Mutating a minibinder against a plant YqgF/RNase H-like domain-containing protein

Target sequence: MELVSLKQLFQRLSSGGRLLGLDVGSRNIGLAVSDPKCRIASPHSVMYRSNTTTLKNISRLESLVQEMNITGLVIGYPLELTGFQGKQGAQVKLFAKELQMSGRFPNLAYVYWDERLTSVAVTNVIGSMDITGRRRKNIVDKMSALCILQVLGGFFKSLLAQ

Starting binder sequence: MRRLVRRTRRFLRNAPRMSTLDHLDRYDALRAEQERLAHQPPTRRTRRELRRVHRLMVQVMEALRRLQ

Here is the predicted structure of the unmutated complex.
């Protein structure tokens, strides 16, 4: 499993395959998958995370990567507002290290996605709506999972259409 | 840092004419600087530079979104 730049991931997708998005929480890992042209992404499933489920989760991911022809992972990465890594970010990197150390993903590329950039994208969409206060916050919270999906599909649309 | 900011501002003025790969190159240059700064001591200067890089990254990604 190889950490790559966003450009390198994009170039690997030109040879085909899907993206798999990961929202790594302390107890749950949310999965989303793109279509083969990486234009549209959909929620896929949730994995339960604990000390005893690591090998089961790795085996499930290995099967999913093979079955769906996954070329790359997009791993959501929480940073503190200052841009420094916090405890949540360290936990996400530990999970990625576990996948890498397994040796079961030799051809898989991965990138981290700064979740602060995802929130900005949601806010820009909602900012064009006539929605106030608490309703705006509720919509932003529900859109966070969808914004990970937007990162997977929306940015690569033009290259894959050729 | 000053060179990175100048190049990014120049890029943004011309962004509608630039390719998807050019936008990703610009993003990746900013991301590399963000990673470098994140490993430095947390000083007022480093915090200021991280905020500046973050703002530029947002602008590049918004420019890329408009290409869709």
């Amino acid at each position: 499993m190889e950490l790559v730049s966003l450009k390198q991931l994009f170039q690997r997708l030109s040879s085909g395959g899907r993206l798999l998005g990961l929202d790594v929480g302390s107890r749950n890992i949310g999965l989303a998958v793109s279509d083969p042209k990486c234009r549209i992404a959909s929620p896929h499933s949730v994995m339960y995370r604990s000390n005893t489920t690591t090998l089961k989760n790795i085996s499930r991911l290995e099967s999913l990567v093979q079955e769906m022809n996954i070329t790359g992972l997009v791993i959501g990465y929480p940073l503190e507002l200052t841009g420094f890594q916090g405890k949540q970010g360290a936990q996400v990197k530990l999970f990625a290290k576990e996948l890498q150390m397994s040796g079961r993903f030799p051809n898989l590329a991965y990138v981290y996605w700064d979740e602060r950039l995802t929130s900005v994208a949601v806010t820009n969409v909602i900012g064009s709506m006539d929605i106030t206060g608490r309703r705006r916050k509720n919509i932003v919270d529900k859109m966070s999972a969808l914004c990970i999906l937007q990162v997977l599909g929306g940015f690569f649309k033009s290259l894959l259409a050729q | 840092m000053r060179r990175l900011v100048r190049r990014t501002r120049r890029f943004l003025r011309n962004a509608p004419r630039m390719s998807t790969l050019d936008h990703l190159d610009r993003y990746d240059a900013l991301r590399a600087e963000q990673e470098r700064l994140a490993h430095q001591p947390p000083t007022r200067r480093t915090r200021r530079e991280l905020r500046r890089v973050h703002r530029l990254m947002v602008q590049v990604m918004e420019a890329l979104r408009r290409l869709q």

The target was a land plant YqgF/RNase H-like domain-containing protein, or possibly one domain of it. Its site included a largely hydrophobic surface (Leu6, Phe10, Trp113, Leu117, Phe155), the positively charged Lys7 and Arg116, and a loop carrying Gly83 and Phe84. The 68-residue binder met it mainly through its second and third helices. Nothing was measured in a laboratory: structures and outcomes alike were computed. Each design was made from, and compared with, the best one so far, called the incumbent.

Design 1. With threonine 20 to phenylalanine, leucine 24 to methionine, aspartate 25 to asparagine and leucine 50 to isoleucine, the predicted interaction was greatly weakened. Binder Thr20 had hydrogen-bonded to target Ser158, while binder Leu24 lay against target Leu6, Lys7, Phe10 and Phe156. Binder Asp25 had formed a salt bridge with target Lys7, which neutral asparagine cannot do. The variant could not be placed reliably, and no single mutation could be blamed.

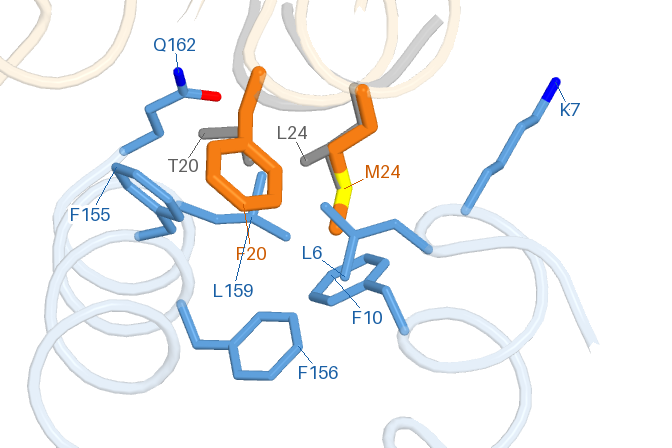
Leucine 24 to methionine and threonine 20 to phenylalanine near target Leu6, Phe10 and Leu159, with old side chains gray, new ones orange and target residues blue. Only one of the repeated predictions is pictured each time, with dashes for its possible hydrogen bonds; some don't hold up in repeat predictions, and the text doesn't count them.

Design 2. The variant combining leucine 21 to serine, glutamate 35 to aspartate, histidine 54 to phenylalanine and arginine 65 to asparagine was about equal to the incumbent in predicted binding, and was not kept. Binder Ser21 traded packing against target Lys7 and Phe10 for a hydrogen bond to that lysine. Binder Asp35 formed a salt bridge with target Lys93, and binder Phe54 reached target Leu117. Gains and losses may have cancelled.

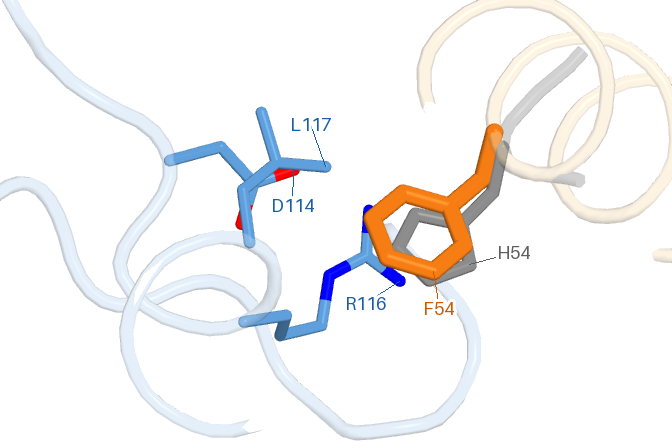
Histidine 54 to phenylalanine beside target Asp114, Arg116 and Leu117.

Design 3. Arginine 65 to aspartate was predicted to reduce affinity. The arginine, late in the binder's third helix, had rested on target Phe155, which aspartate only grazed. A short, negatively charged side chain may have been a poor neighbor for that aromatic ring.

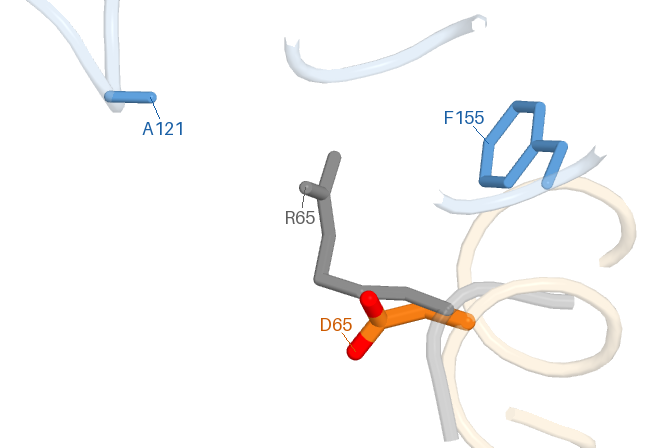
Arginine 65 to aspartate near target Ala121 and Phe155.

Design 4. The glutamine 34 to asparagine mutant was expected to bind less avidly than the incumbent. Binder Gln34, in the second helix, had only brushed target Leu79, Asp114 and Arg116, and the mutant's placement was uncertain. Glutamine's extra reach may have mattered, but such light contacts did not explain the loss.

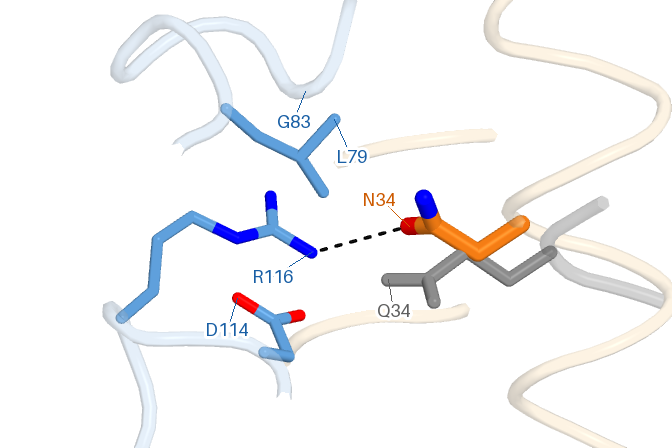
Glutamine 34 to asparagine near target Leu79, Asp114 and Arg116.

Design 5. The glutamine 68 to glutamate change was roughly neutral for computed binding. The binder's last residue lost its hydrogen bond to the backbone of target Gly154. Elsewhere, binder Ala38 and His39 gained hydrogen bonds to target Gln85 and Lys93 respectively, perhaps compensating. The starting design remained the incumbent.

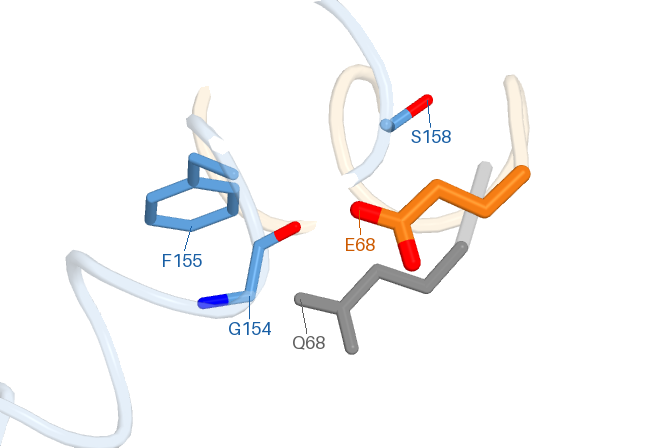
Glutamine 68 to glutamate beside target Gly154, Phe155 and Ser158.

Design 6. With leucine 21 to alanine, aspartate 25 to serine, tyrosine 27 to valine and aspartate 28 to glutamate, the modelled interaction was much weaker. Binder Tyr27 had contacted target Leu6, Trp113 and Leu117. Binder Asp28 had hydrogen-bonded to target Ser5 and the backbone of target Leu6 and Lys7, an arrangement typical of aspartate at the start of a helix. No dependable complex emerged, plausibly because the second helix's packing and polar contacts were disturbed together.

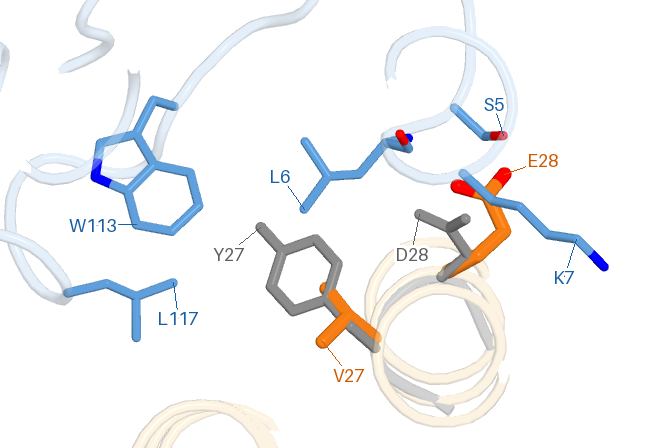
Aspartate 28 to glutamate and tyrosine 27 to valine, overlaid on the earlier design's pose, near target Ser5, Leu6 and Trp113.

Design 7. The variant with leucine 24 to tyrosine, methionine 61 to histidine, leucine 64 to glycine and arginine 65 to glycine was a far weaker predicted binder. Binder Met61, Leu64 and Arg65 had all leaned on target Phe155. Glycines remove such packing and tend to destabilize helices, and tyrosine may have crowded the space around binder position 24. Without a trustworthy model of the complex, these remained inferences.

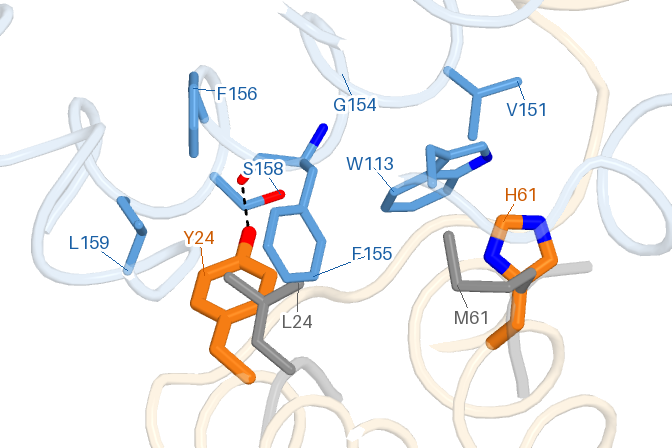
Leucine 24 to tyrosine and methionine 61 to histidine near target Trp113, Phe155 and Phe156.

Design 8. Glutamate 62 to threonine was predicted to leave affinity about unchanged, and was not carried forward. Binder Glu62 had made no persistent contact, and threonine only skimmed target Val120, suggesting a peripheral position on the third helix.

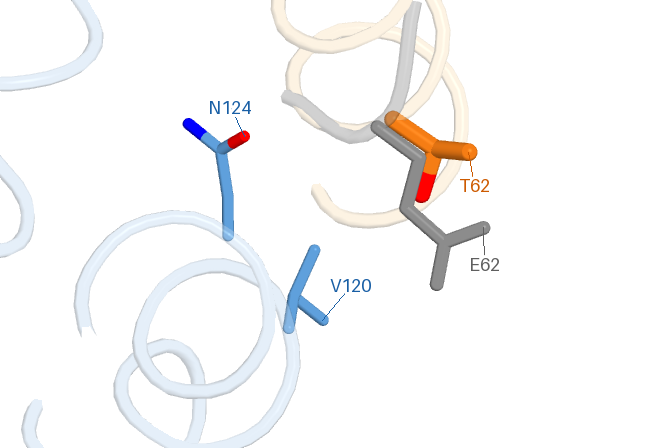
Glutamate 62 to threonine near target Val120 and Asn124.

Design 9. The histidine 54 to phenylalanine mutant was expected to bind more avidly, and became the incumbent. On the binder's third helix, histidine had lain against target Arg116; phenylalanine kept that contact and added target Leu117. A nonpolar ring probably suited both the leucine and the arginine's hydrocarbon stem. In design 2, the accompanying mutations had apparently masked this benefit.

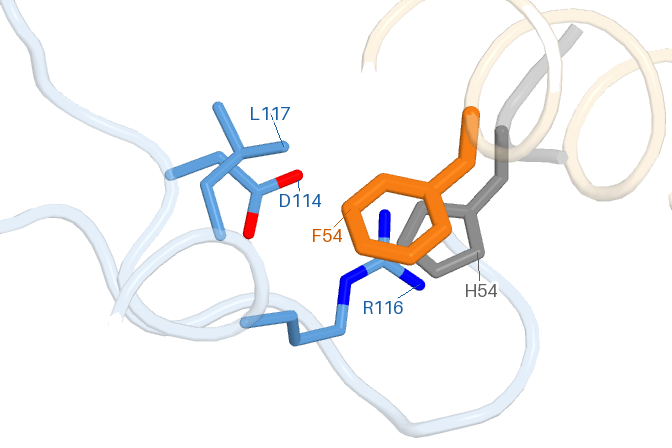
Histidine 54 to phenylalanine with target Asp114, Arg116 and Leu117.

Design 10. Together, leucine 21 to tryptophan, glutamine 40 to alanine, proline 41 to arginine and arginine 65 to alanine helped predicted binding, and all were carried forward. Binder Trp21 still covered target Lys7 and Phe10 and extended to target Gln11 and Leu159. The two loop positions stayed in marginal contact with target Phe84, while binder Ala65 scarcely reached target Phe155. Binder Thr20 exchanged its hydrogen bond to target Ser158 for packing against target Leu159. The broad tryptophan ring was a plausible contributor, but was not tested alone.

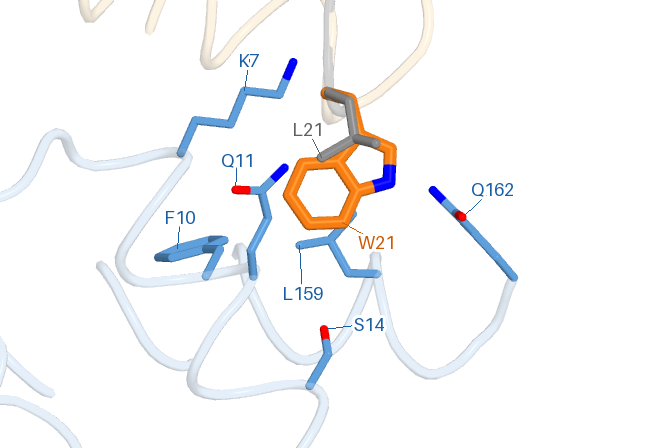
Leucine 21 to tryptophan among target Lys7, Phe10, Gln11 and Leu159.

Design 11. In the variant with threonine 20 to serine, leucine 24 to phenylalanine, tyrosine 27 to alanine and glutamate 35 to lysine, the computed interaction was sharply weakened. In the incumbent, binder Glu35 had paired with target Lys93, so lysine probably introduced repulsion. Alanine also removed the ring that had met target Leu6 and Leu117. The binding mode was unresolved, and the effects could not be separated.

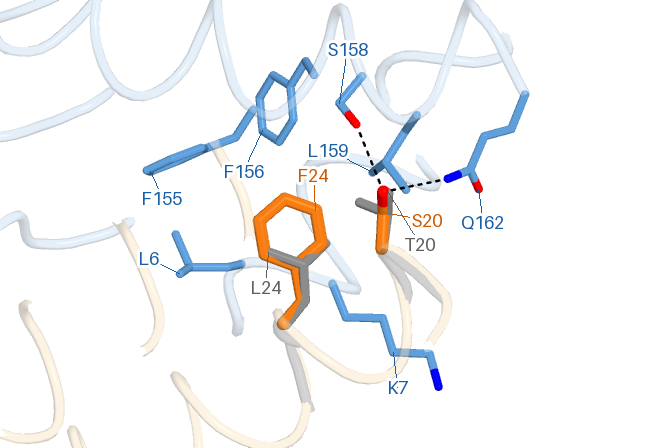
Leucine 24 to phenylalanine and threonine 20 to serine near target Leu6, Lys7 and Leu159.

Design 12. The variant with leucine 24 to tyrosine, arginine 47 to phenylalanine, leucine 64 to glutamine and glutamine 68 to histidine was modelled as a much weaker binder, with no reliable placement. Binder Leu24 had touched target Leu6, Lys7 and Phe10; binder Arg47, target Phe84; and binder Leu64 and Gln68, target Phe155. Replacing binder Leu24 again coincided with a large loss, suggesting a closely fitted position, though other mutations always accompanied it.

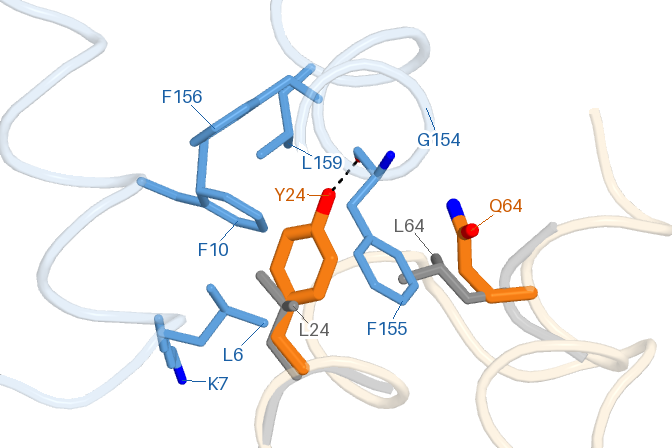
Leucine 24 to tyrosine and leucine 64 to glutamine near target Leu6, Phe10 and Phe155.

Design 13. Combining arginine 17 to glycine, tryptophan 21 to leucine, glutamate 49 to arginine and leucine 50 to proline was predicted to reduce affinity. Binder positions 17 and 49 made no lasting contact before or after. Binder Leu21 fell short of target Gln11 and Leu159, consistent with tryptophan having helped. Binder Pro50 still met target Gly83 and Phe84, but binder Thr46 and Arg47 lost that phenylalanine, perhaps because proline distorted the third helix.

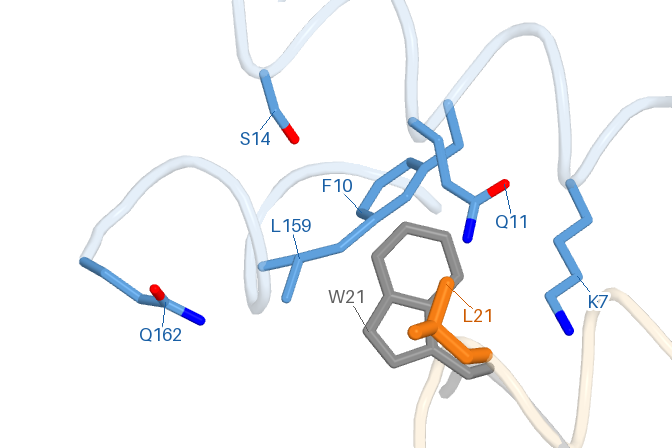
Tryptophan 21 to leucine among target Lys7, Phe10, Gln11 and Leu159.

Design 14. The leucine 64 to tyrosine mutant was expected to bind far less avidly. Leucine had sat against target Phe155; tyrosine also touched target Gly154 and Ser158 and hydrogen-bonded to the backbone of target Gly154 and Phe155. These added contacts did not explain the loss, although fitting a bulkier, more polar side chain there may have been costly.

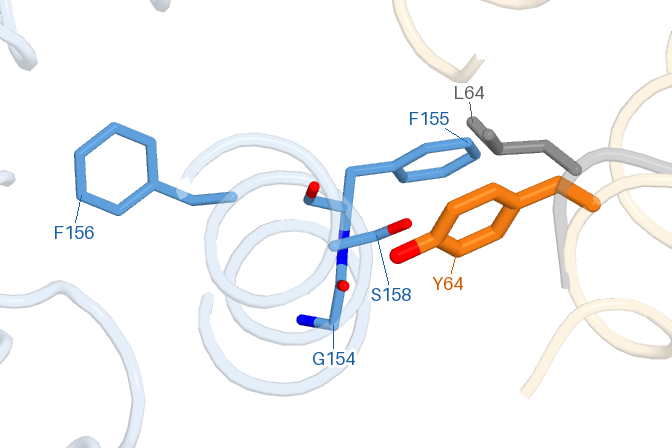
Leucine 64 to tyrosine beside target Gly154, Phe155 and Ser158.

Design 15. The leucine 50 to asparagine change helped predicted binding and gave a new incumbent. Leucine, in the binder's third helix, had contacted target Gly83 and Phe84, whereas asparagine lay against target Thr82 and Gly83. A small polar amide may have better suited the threonine and backbone of this loop, although no new hydrogen bond appeared.

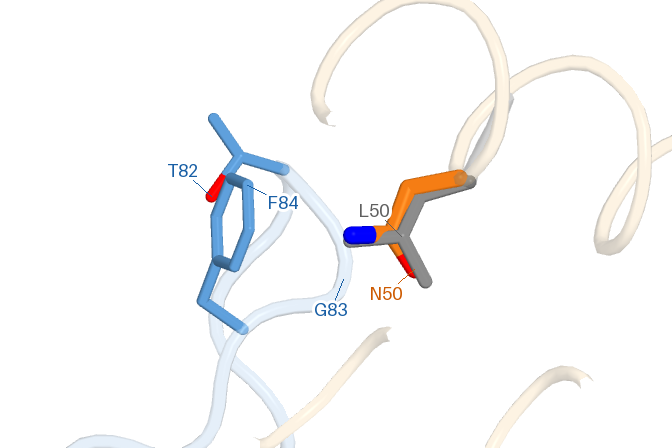
Leucine 50 to asparagine beside target Thr82, Gly83 and Phe84.

Design 16. In the alanine 38 to valine variant, the modelled interaction was essentially preserved, and the incumbent stayed. Binder Val38, late in the second helix, kept the backbone hydrogen bond with target Gln85 and gained contact with target Leu79. Binder Gln34 lost that leucine and binder Asn50 lost target Thr82, possibly offsetting the gain.

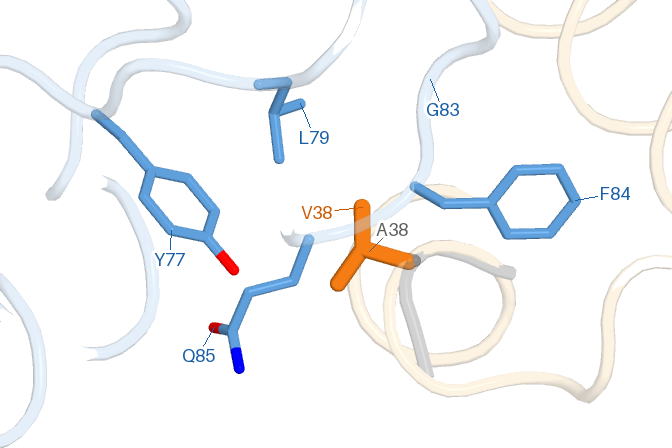
Alanine 38 to valine near target Tyr77, Leu79 and Gln85.

Design 15 was the best overall, and was predicted to bind far better than the starting design, with a confidently modelled interface. It carried leucine 21 to tryptophan, glutamine 40 to alanine, proline 41 to arginine, leucine 50 to asparagine, histidine 54 to phenylalanine and arginine 65 to alanine.

Final binder sequence: MRRLVRRTRRFLRNAPRMSTWDHLDRYDALRAEQERLAHARPTRRTRRENRRVFRLMVQVMEALARLQ

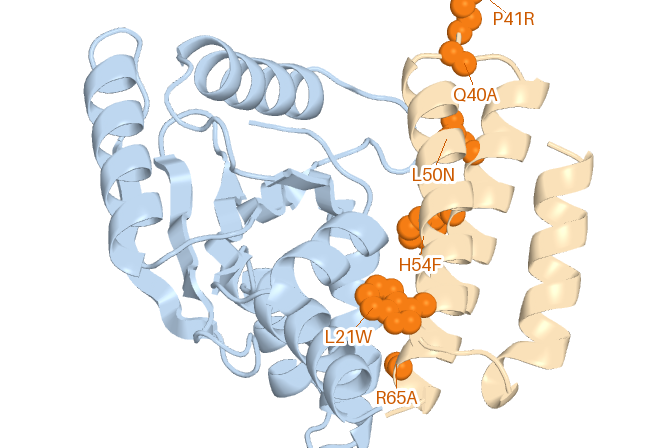
The final complex, with the target pale blue, the binder pale orange and side chains that differ from the start as orange spheres.

Against this target, the predictions favored well-fitted hydrophobic side chains: binder Phe54 against target Arg116 and Leu117, binder Leu24 and Tyr27 around target Leu6, and binder Met61 and Leu64 on target Phe155. A large aromatic at binder position 21, over target Phe10 and Leu159, probably helped too. Around this core, they favored a small polar residue at binder position 50 and glutamine at 34, which in the final model hydrogen-bonded to target Asp114. The best design also retained acidic binder residues: Asp25 and Glu35 opposite target Lys7 and Lys93, and binder Asp28 at the start of the target helix following Ser5.

The predictions disfavored tyrosine at binder position 64, aspartate at 65 and asparagine at 34, each tested alone. On the less direct evidence of combined mutations, they also argued against replacing binder Leu24, shrinking binder Tyr27, removing or reversing those acidic charges, and putting glycine or proline into the third helix.